The starting design was a 66-residue minibinder of three helices, which lay with its third helix along a largely helical surface of a gene transfer agent family protein from Mangrovicoccus.

Target sequence: MLGVLLKTLDGAEEYRLRFTTNAMVAFEEETGTTVLSVVKVFDKGNEAEIRFATVRMLAWACLLDGRPGITQVEAGEVIDACGGVARVMPAIGEAIRAAFPEEPGGKTRGNGRRAGKKPASTGAA

Starting design: MSEREIFLRGIRRAKRIYREQGVDAFYRELERVERELPFDSPFLEGYLFFYFNIQLVLVRERRRAQ

The two are predicted to dock like this:
């Protein structure tokens, strides 16, 4: 139930993103870095230095709870089906944020289900 | 201008709004930009990237208080 829903552009599938303890461990084992280390890049004004590969790895880690055994290649395919790394990033951020719920000023731009809540538009993505 | 340069401009604009006006102002501006720009706009993608960063910043600030 908990987590952030990520819907494919064609609306055919939904994926649950959860930043569980297992997701955190999986991410750290694969990358050698913690998720909070990613934040340091922006603190130093190096906005261009966050790697989309890191975001892909976070997506993979967040998918594990709903899809045990999902590979990094398969996670990349999910990202592509959902509109690419930039479009998936808000949902990943919200999933990570939901794992630490008591943040001051800590609302998201929506009421929680941002990725699945966009107003319907006619036609494809 | 290249798509990368437009993307970086989006990030810098989002960062400026956040720093000068706060997170709620940034969220409102992101909603406006999502309505007004194309789905694949590099400028919008810069805002989305900054939105991701802010979620992590807020987590980091919470954990530092402990």
């Amino acid at each position: 139930m908990l987590g952030v829903l990520l819907k494919t552009l064609d609306g055919a599938e939904e994926y649950r993103l959860r930043f569980t303890t297992n997701a955190m461990v999986a991410f750290e084992e694969e990358t050698g870095t913690t998720v909070l280390s990613v934040v340091k890049v922006f603190d130093k004004g190096n906005e261009a230095e966050i790697r989309f590969a890191t975001v892909r790895m976070l997506a993979w880690a967040c998918l594990l709870d709903g899809r045990p055994g999902i590979t990094q290649v398969e996670a990349g395919e999910v990202i592509d089906a959902c509109g690419g790394v930039a479009r998936v990033m808000p949902a990943i951020g919200e999933a990570i944020r939901a794992a630490f719920p008591e943040e001051p000023g800590g609302k998201t731009r929506g009421n929680g289900r941002r990725a699945g809540k966009k107003p319907a538009s006619t036609g494809a993505a | 201008m290249s798509e990368r340069e437009i993307f970086l401009r989006g990030i810098r604009r989002a960062k400026r709004i956040y720093r000068e006006q706060g997170v709620d102002a940034f969220y409102r501006e992101l909603e406006r930009v999502e309505r007004e720009l194309p789905f694949d706009s590099p400028f919008l993608e810069g805002y989305l990237f900054f939105y991701f960063n802010i979620q992590l910043v807020l987590v980091r600030e919470r954990r530092r208080a402990q």

On that helix, the binder's F49, F52 and L56 met nonpolar target side chains, including I50, M89 and I96. Around them, the binder's Y51 and Q55 formed hydrogen bonds to the target's E94 and R97, and its K15, E34, R60 and R62 made salt bridges. All complexes described here were modelled, and every binding outcome is a prediction drawn from them rather than a measurement.

The first mutant, F49M, ranked far worse than the starting design. The binder's F49 had rested against the target's I50, F52 and M89, and with methionine there the binder could not be placed reliably. A flexible chain may have anchored this particular design less well than a rigid ring.

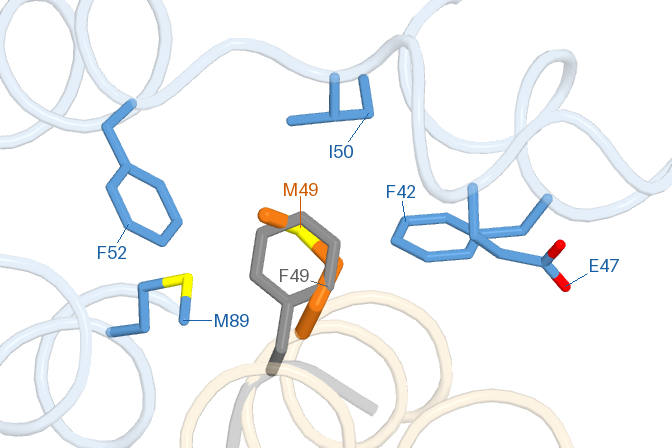
F49M near target F42, I50, F52 and M89, with the old side chain gray, the new one orange and target residues blue. Each close-up shows one of several predicted models, with close polar atoms joined by dashes; the text counts only contacts that most of the models share.

E45Q was also strongly disfavored by the calculation. The binder's E45, on the third helix, had touched the target's A86 without forming a salt bridge. That contact does not explain why removing the charge left the binding mode uncertain.

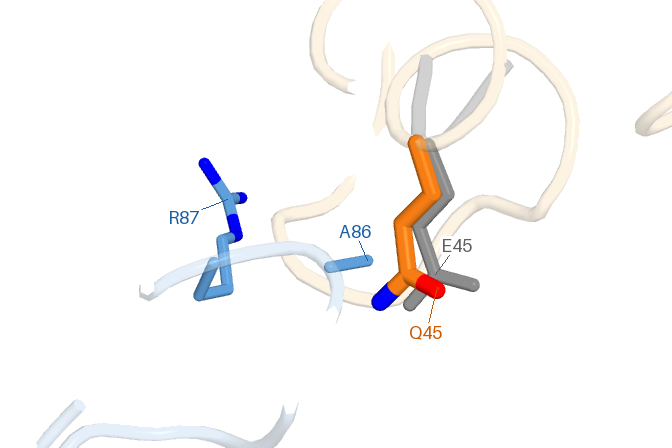
E45Q overlaid on the earlier pose, beside target A86 and R87.

With N53L+Q55F+V59P, computed binding fell steeply, and no dependable complex emerged. In the starting design, N53 had touched the target's F42, Q55 had hydrogen-bonded to its R97, and V59 had met its L36, R97 and F100. Phenylalanine cannot replace that hydrogen bond, and proline tends to break a helix, but the mutations were not tested separately.

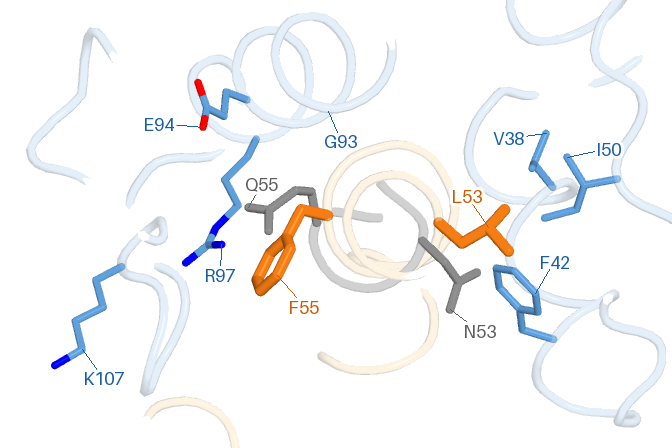
Q55F and N53L overlaid on the earlier pose, near target F42, G93, E94 and R97.

F39E+L56M+E61A was predicted to be very harmful, again without a trustworthy pose. The binder's loop residue F39 had lain against the target's L9, G83 and R87, and its L56 against V35, V38, V39 and I96, while E61 had no lasting contact. Placing a charge at the loop contact or reshaping the leucine could each have been costly.

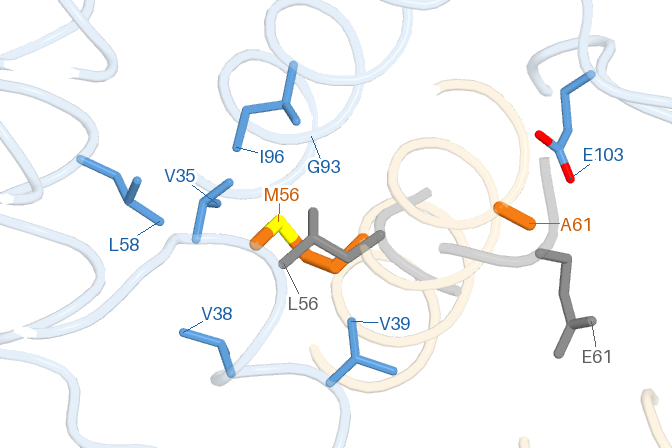
L56M and E61A overlaid on the earlier pose, with target V35, V38, V39 and I96.

F7M+N53Y ranked better and became the best design so far. On the third helix, Y53 kept asparagine's contact with the target's F42, reached its V39 and hydrogen-bonded to its D43. Tyrosine suits such a boundary, offering a ring to nonpolar neighbors and a hydroxyl to a carboxylate. On the first helix, M7 did not hold the contact that F7 had made with the target's F52, and a few nonpolar contacts elsewhere also lapsed. The tyrosine is the likelier source of the gain, although it was never tested alone.

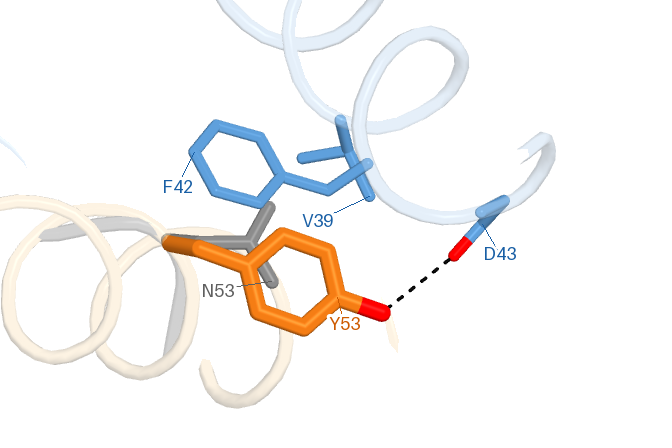
N53Y with the old binder overlaid on the new pose, beside target V39, F42 and D43.

Added to this design, F39L+V59Q was expected to hurt badly, and the binder's position became uncertain. Its F39 had touched the target's L9 and R87, with a backbone hydrogen bond to R87, and its V59 had met L36, R97 and F100. A polar glutamine may fit poorly beside that leucine and phenylalanine, but the smaller loop residue could also have contributed.

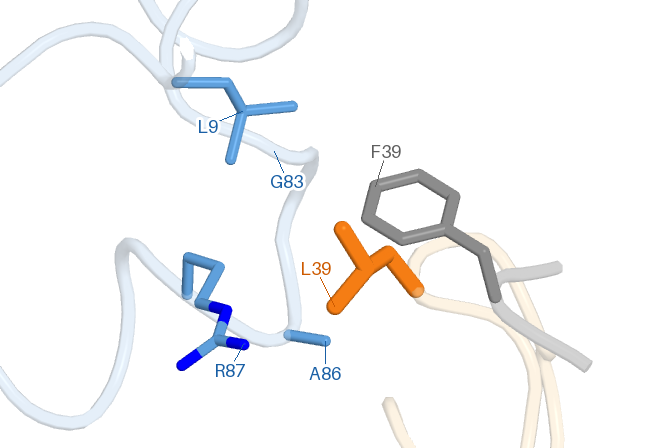
F39L near target L9, G83, A86 and R87.

L56A ranked far worse than the best design so far and yielded no reliable complex. The binder's L56 had filled the space between the target's V38, V39 and I96. Alanine favors helices but has only a methyl group to offer, so the likely cost was an unfilled hydrophobic patch.

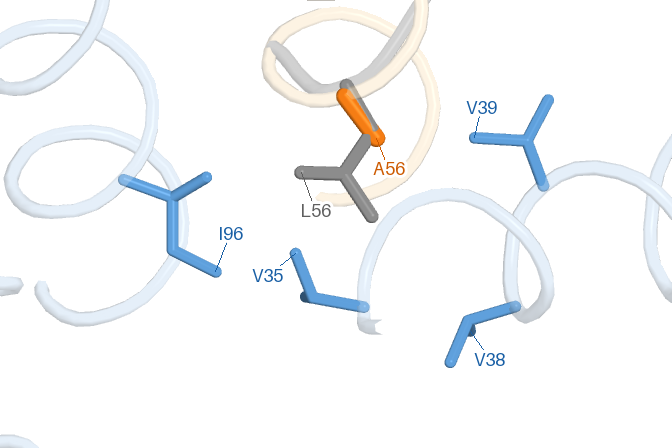
L56A overlaid on the earlier pose, among target V35, V38, V39 and I96.

L48G raised computed binding and was carried forward alongside F7M+N53Y. The binder's L48 had leaned on the target's A86, R87 and P90, whereas glycine only grazed A86, M89 and P90. New contacts appeared elsewhere: the binder's L44 met the target's A86, its E45 met V85, and its R4 hydrogen-bonded to the backbone of I50. Glycine usually destabilizes a helix, but here removing the side chain may have let the two proteins settle together more comfortably.

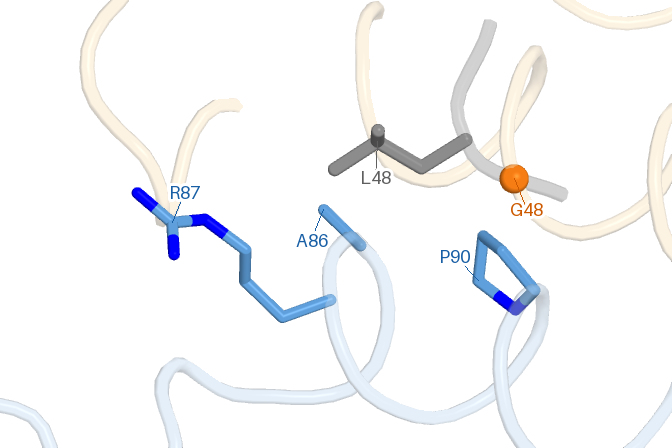
L48G facing target A86, R87 and P90.

The calculation favored E31A+F39L+E45Q, which became the new best design so far. On the second helix, position 31 traded a faint contact with the target's R109 for an equally faint one with S121. In the loop, L39 kept the target's L9 and touched R87 in place of G83, while the binder's Q45 kept V85 and left A86. The binder's Y27 and L30 also gained contacts along the target's G116 to K118, near its C terminus.

No single mutation can take the credit. E45Q had ranked far worse alone, and F39L had done so with V59Q, so a mutation's effect evidently could depend on the design that received it.

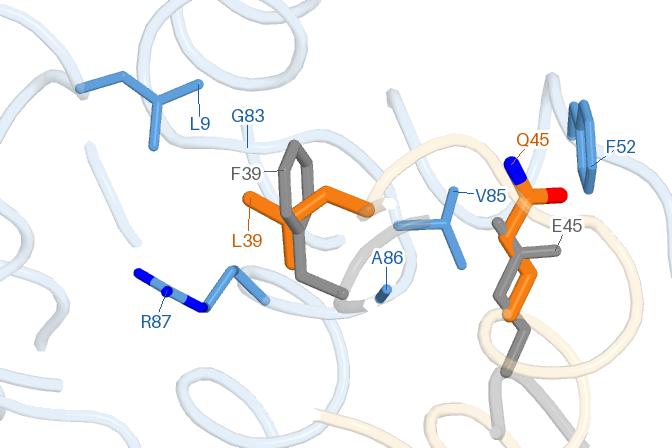
F39L and E45Q near target L9, G83, V85, A86 and R87.

A31L left computed binding about where it was and was not kept. Leucine reached the target's P119, where alanine had only brushed S121. An extra contact with a loop near the end of the chain apparently added little.

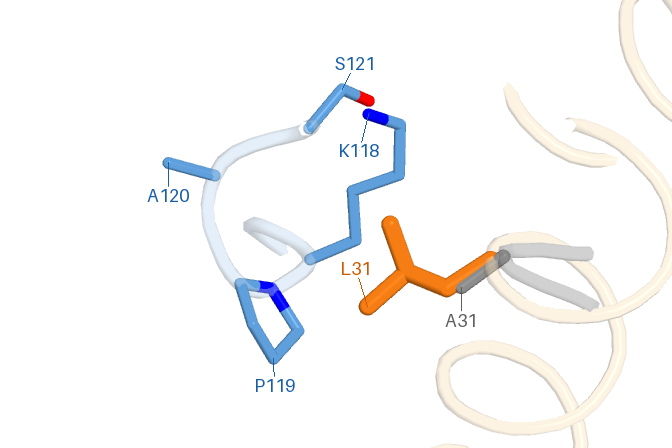
A31L beside target K118, P119, A120 and S121.

F49M+Y51E+V59W was strongly disfavored by the calculation. The binder's Y51 had touched the target's P90, E94 and K118, with hydrogen bonds to E94 and to the backbone of G116 and K118. Glutamate kept only P90 and brought a negative charge toward the acidic E94. M49 lost the target's F52, while W59 retained R97 and F100 and added a hydrogen bond to the F100 backbone. Several contacts elsewhere shifted too, but the loss of the tyrosine's network was the most conspicuous change.

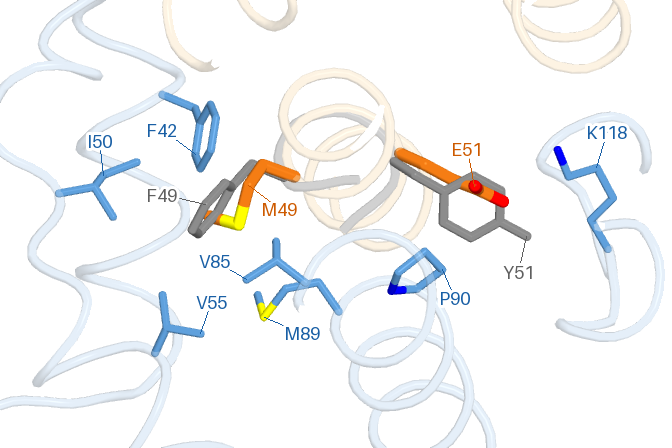
F49M and Y51E among target F42, I50, V55, V85, M89, P90 and K118.

Y18F+D24E+F49M ranked level with the best design so far, which therefore stood. Binder positions 18 and 24 made no persistent target contact before or after, and M49 again kept the ring's partners except the target's F52. The binder's R62 lost its salt bridge to the target's E102, and its Q55 lost a hydrogen bond to the G116 backbone, with no evident net cost.

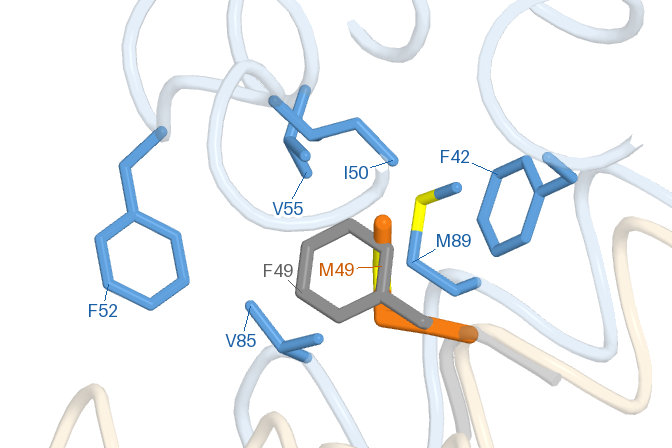
F49M among target F42, I50, F52, V55, V85 and M89.

F49M alone was now predicted to be harmless, though it brought no gain and was not adopted. Methionine still reached the target's F42, I50, V55, V85 and M89, while a few contacts with the C-terminal stretch slipped. The same mutation had ranked far worse in the starting design, so the improved interface may have been better able to absorb it. This result also pointed to Y51E, V59W or their combination as the trouble in F49M+Y51E+V59W.

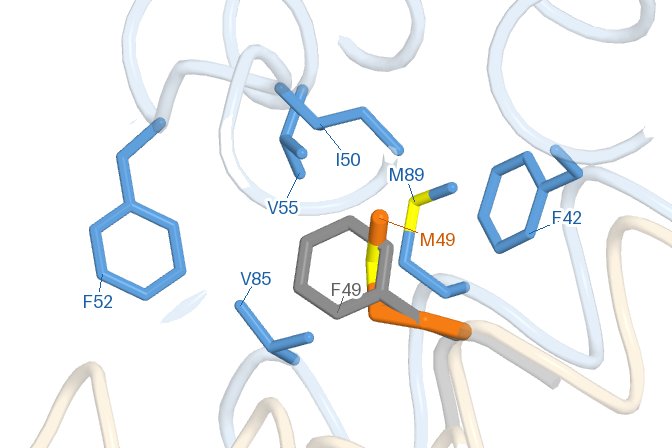
F49M as a single mutation, with target F42, I50, F52, V55, V85 and M89.

D24E by itself was expected neither to help nor to hurt, and was set aside. On the second helix, the longer glutamate formed a hydrogen bond to the backbone of the target's A115, where aspartate had held no contact. A bond at the rim competes with water, which may explain the lack of gain.

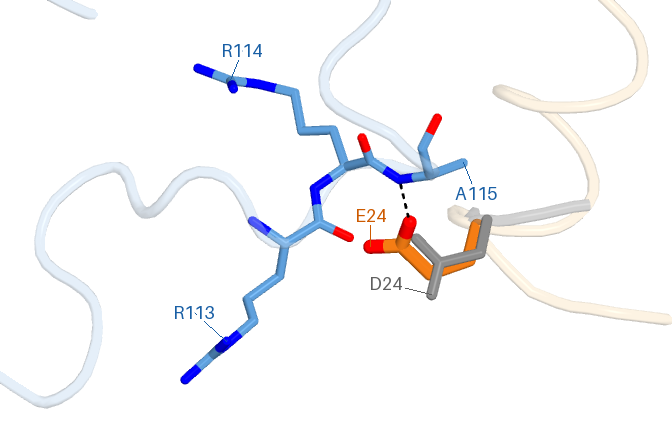
D24E near target R113, R114 and A115.

Computed binding was similarly unmoved by R4F, so the arginine stayed. From the first helix, R4 had hydrogen-bonded to the backbone of the target's A48 and I50, whereas phenylalanine simply lay against A48. Either those bonds mattered little or the nonpolar contact made up for them.

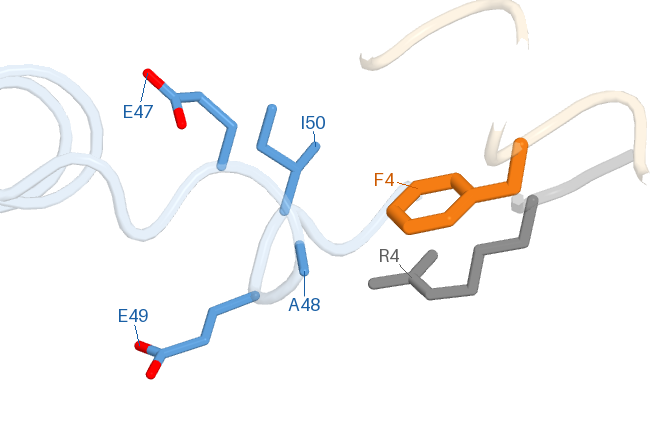
R4F beside target E47, A48, E49 and I50.

Q45F ranked far worse. The ring kept glutamine's contact with the target's V85 and added A86, but the binder's L30, E34 and Y51 all lost contacts with the target's K118, including the salt bridge from E34. The bulkier side chain may have shifted the binder, sacrificing distant interactions for a local one.

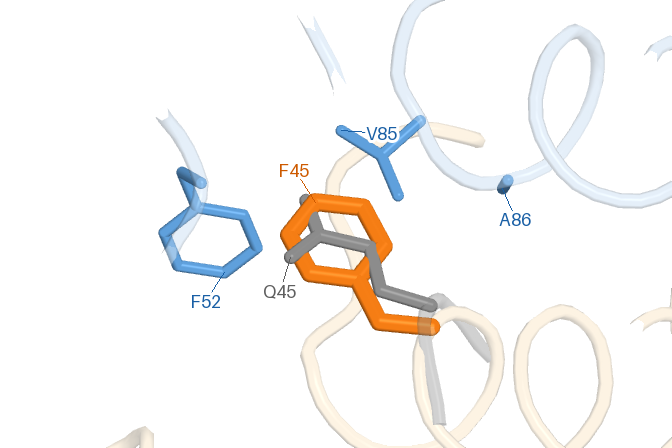
Q45F near target F52, V85 and A86.

R62S was predicted to be harmless but no improvement. Near the end of the third helix, R62 had formed a salt bridge with the target's E102 and a hydrogen bond to its F100 backbone, while sitting close to the like-charged R97. Serine merely touched E102, and the binder's Y27 lost its contacts with the target's G116 to K118. Relief of the repulsion may have offset these losses.

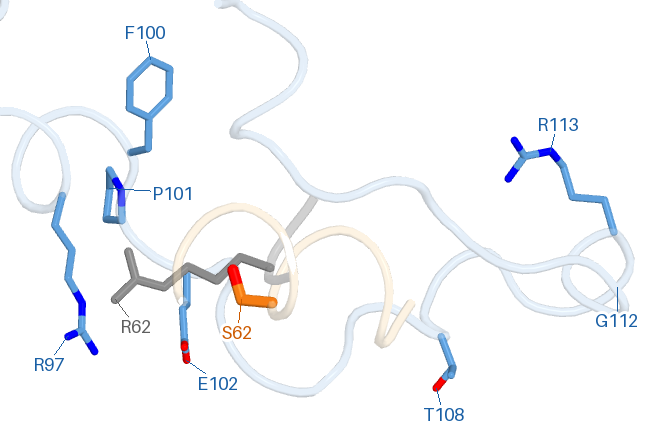
R62S near target R97, F100, P101 and E102.

The best design overall was thus F7M+E31A+F39L+E45Q+L48G+N53Y. It ranked far better than the starting design, and its interface was modelled with confidence.

Final design: MSEREIMLRGIRRAKRIYREQGVDAFYRELARVERELPLDSPFLQGYGFFYFYIQLVLVRERRRAQ

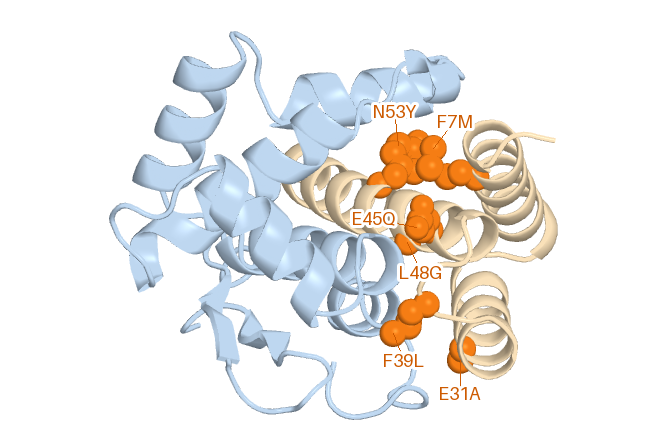
The final complex, with the target pale blue, the binder pale orange and the side chains that differ from the start as orange spheres.

For this target, the predictions favor a binder whose third helix presents large hydrophobic side chains at positions 49, 52 and 56. Phenylalanine suited 49, beside the target's F42, I50 and M89, with methionine tolerated only in the improved design. The binder's F52, never varied, lay against the target's L58, M89 and I92, and leucine at 56 covered the target's V39 and I96. Around this core, the favored designs had tyrosines at 51 and 53 and glutamine at 55, hydrogen-bonding to the target's E94, D43 and R97 respectively, although their individual contributions were not isolated.

The predictions also favor little bulk where the binder passes the target's V85 to P90, with glycine at 48 and glutamine rather than phenylalanine at 45. They argue against shrinking L56 and, less certainly, against a charge at 39, an acid at 51 or replacing V59. Binder positions 4, 24, 31 and 62 proved forgiving, and extra contacts at the rim brought no computed gain by themselves.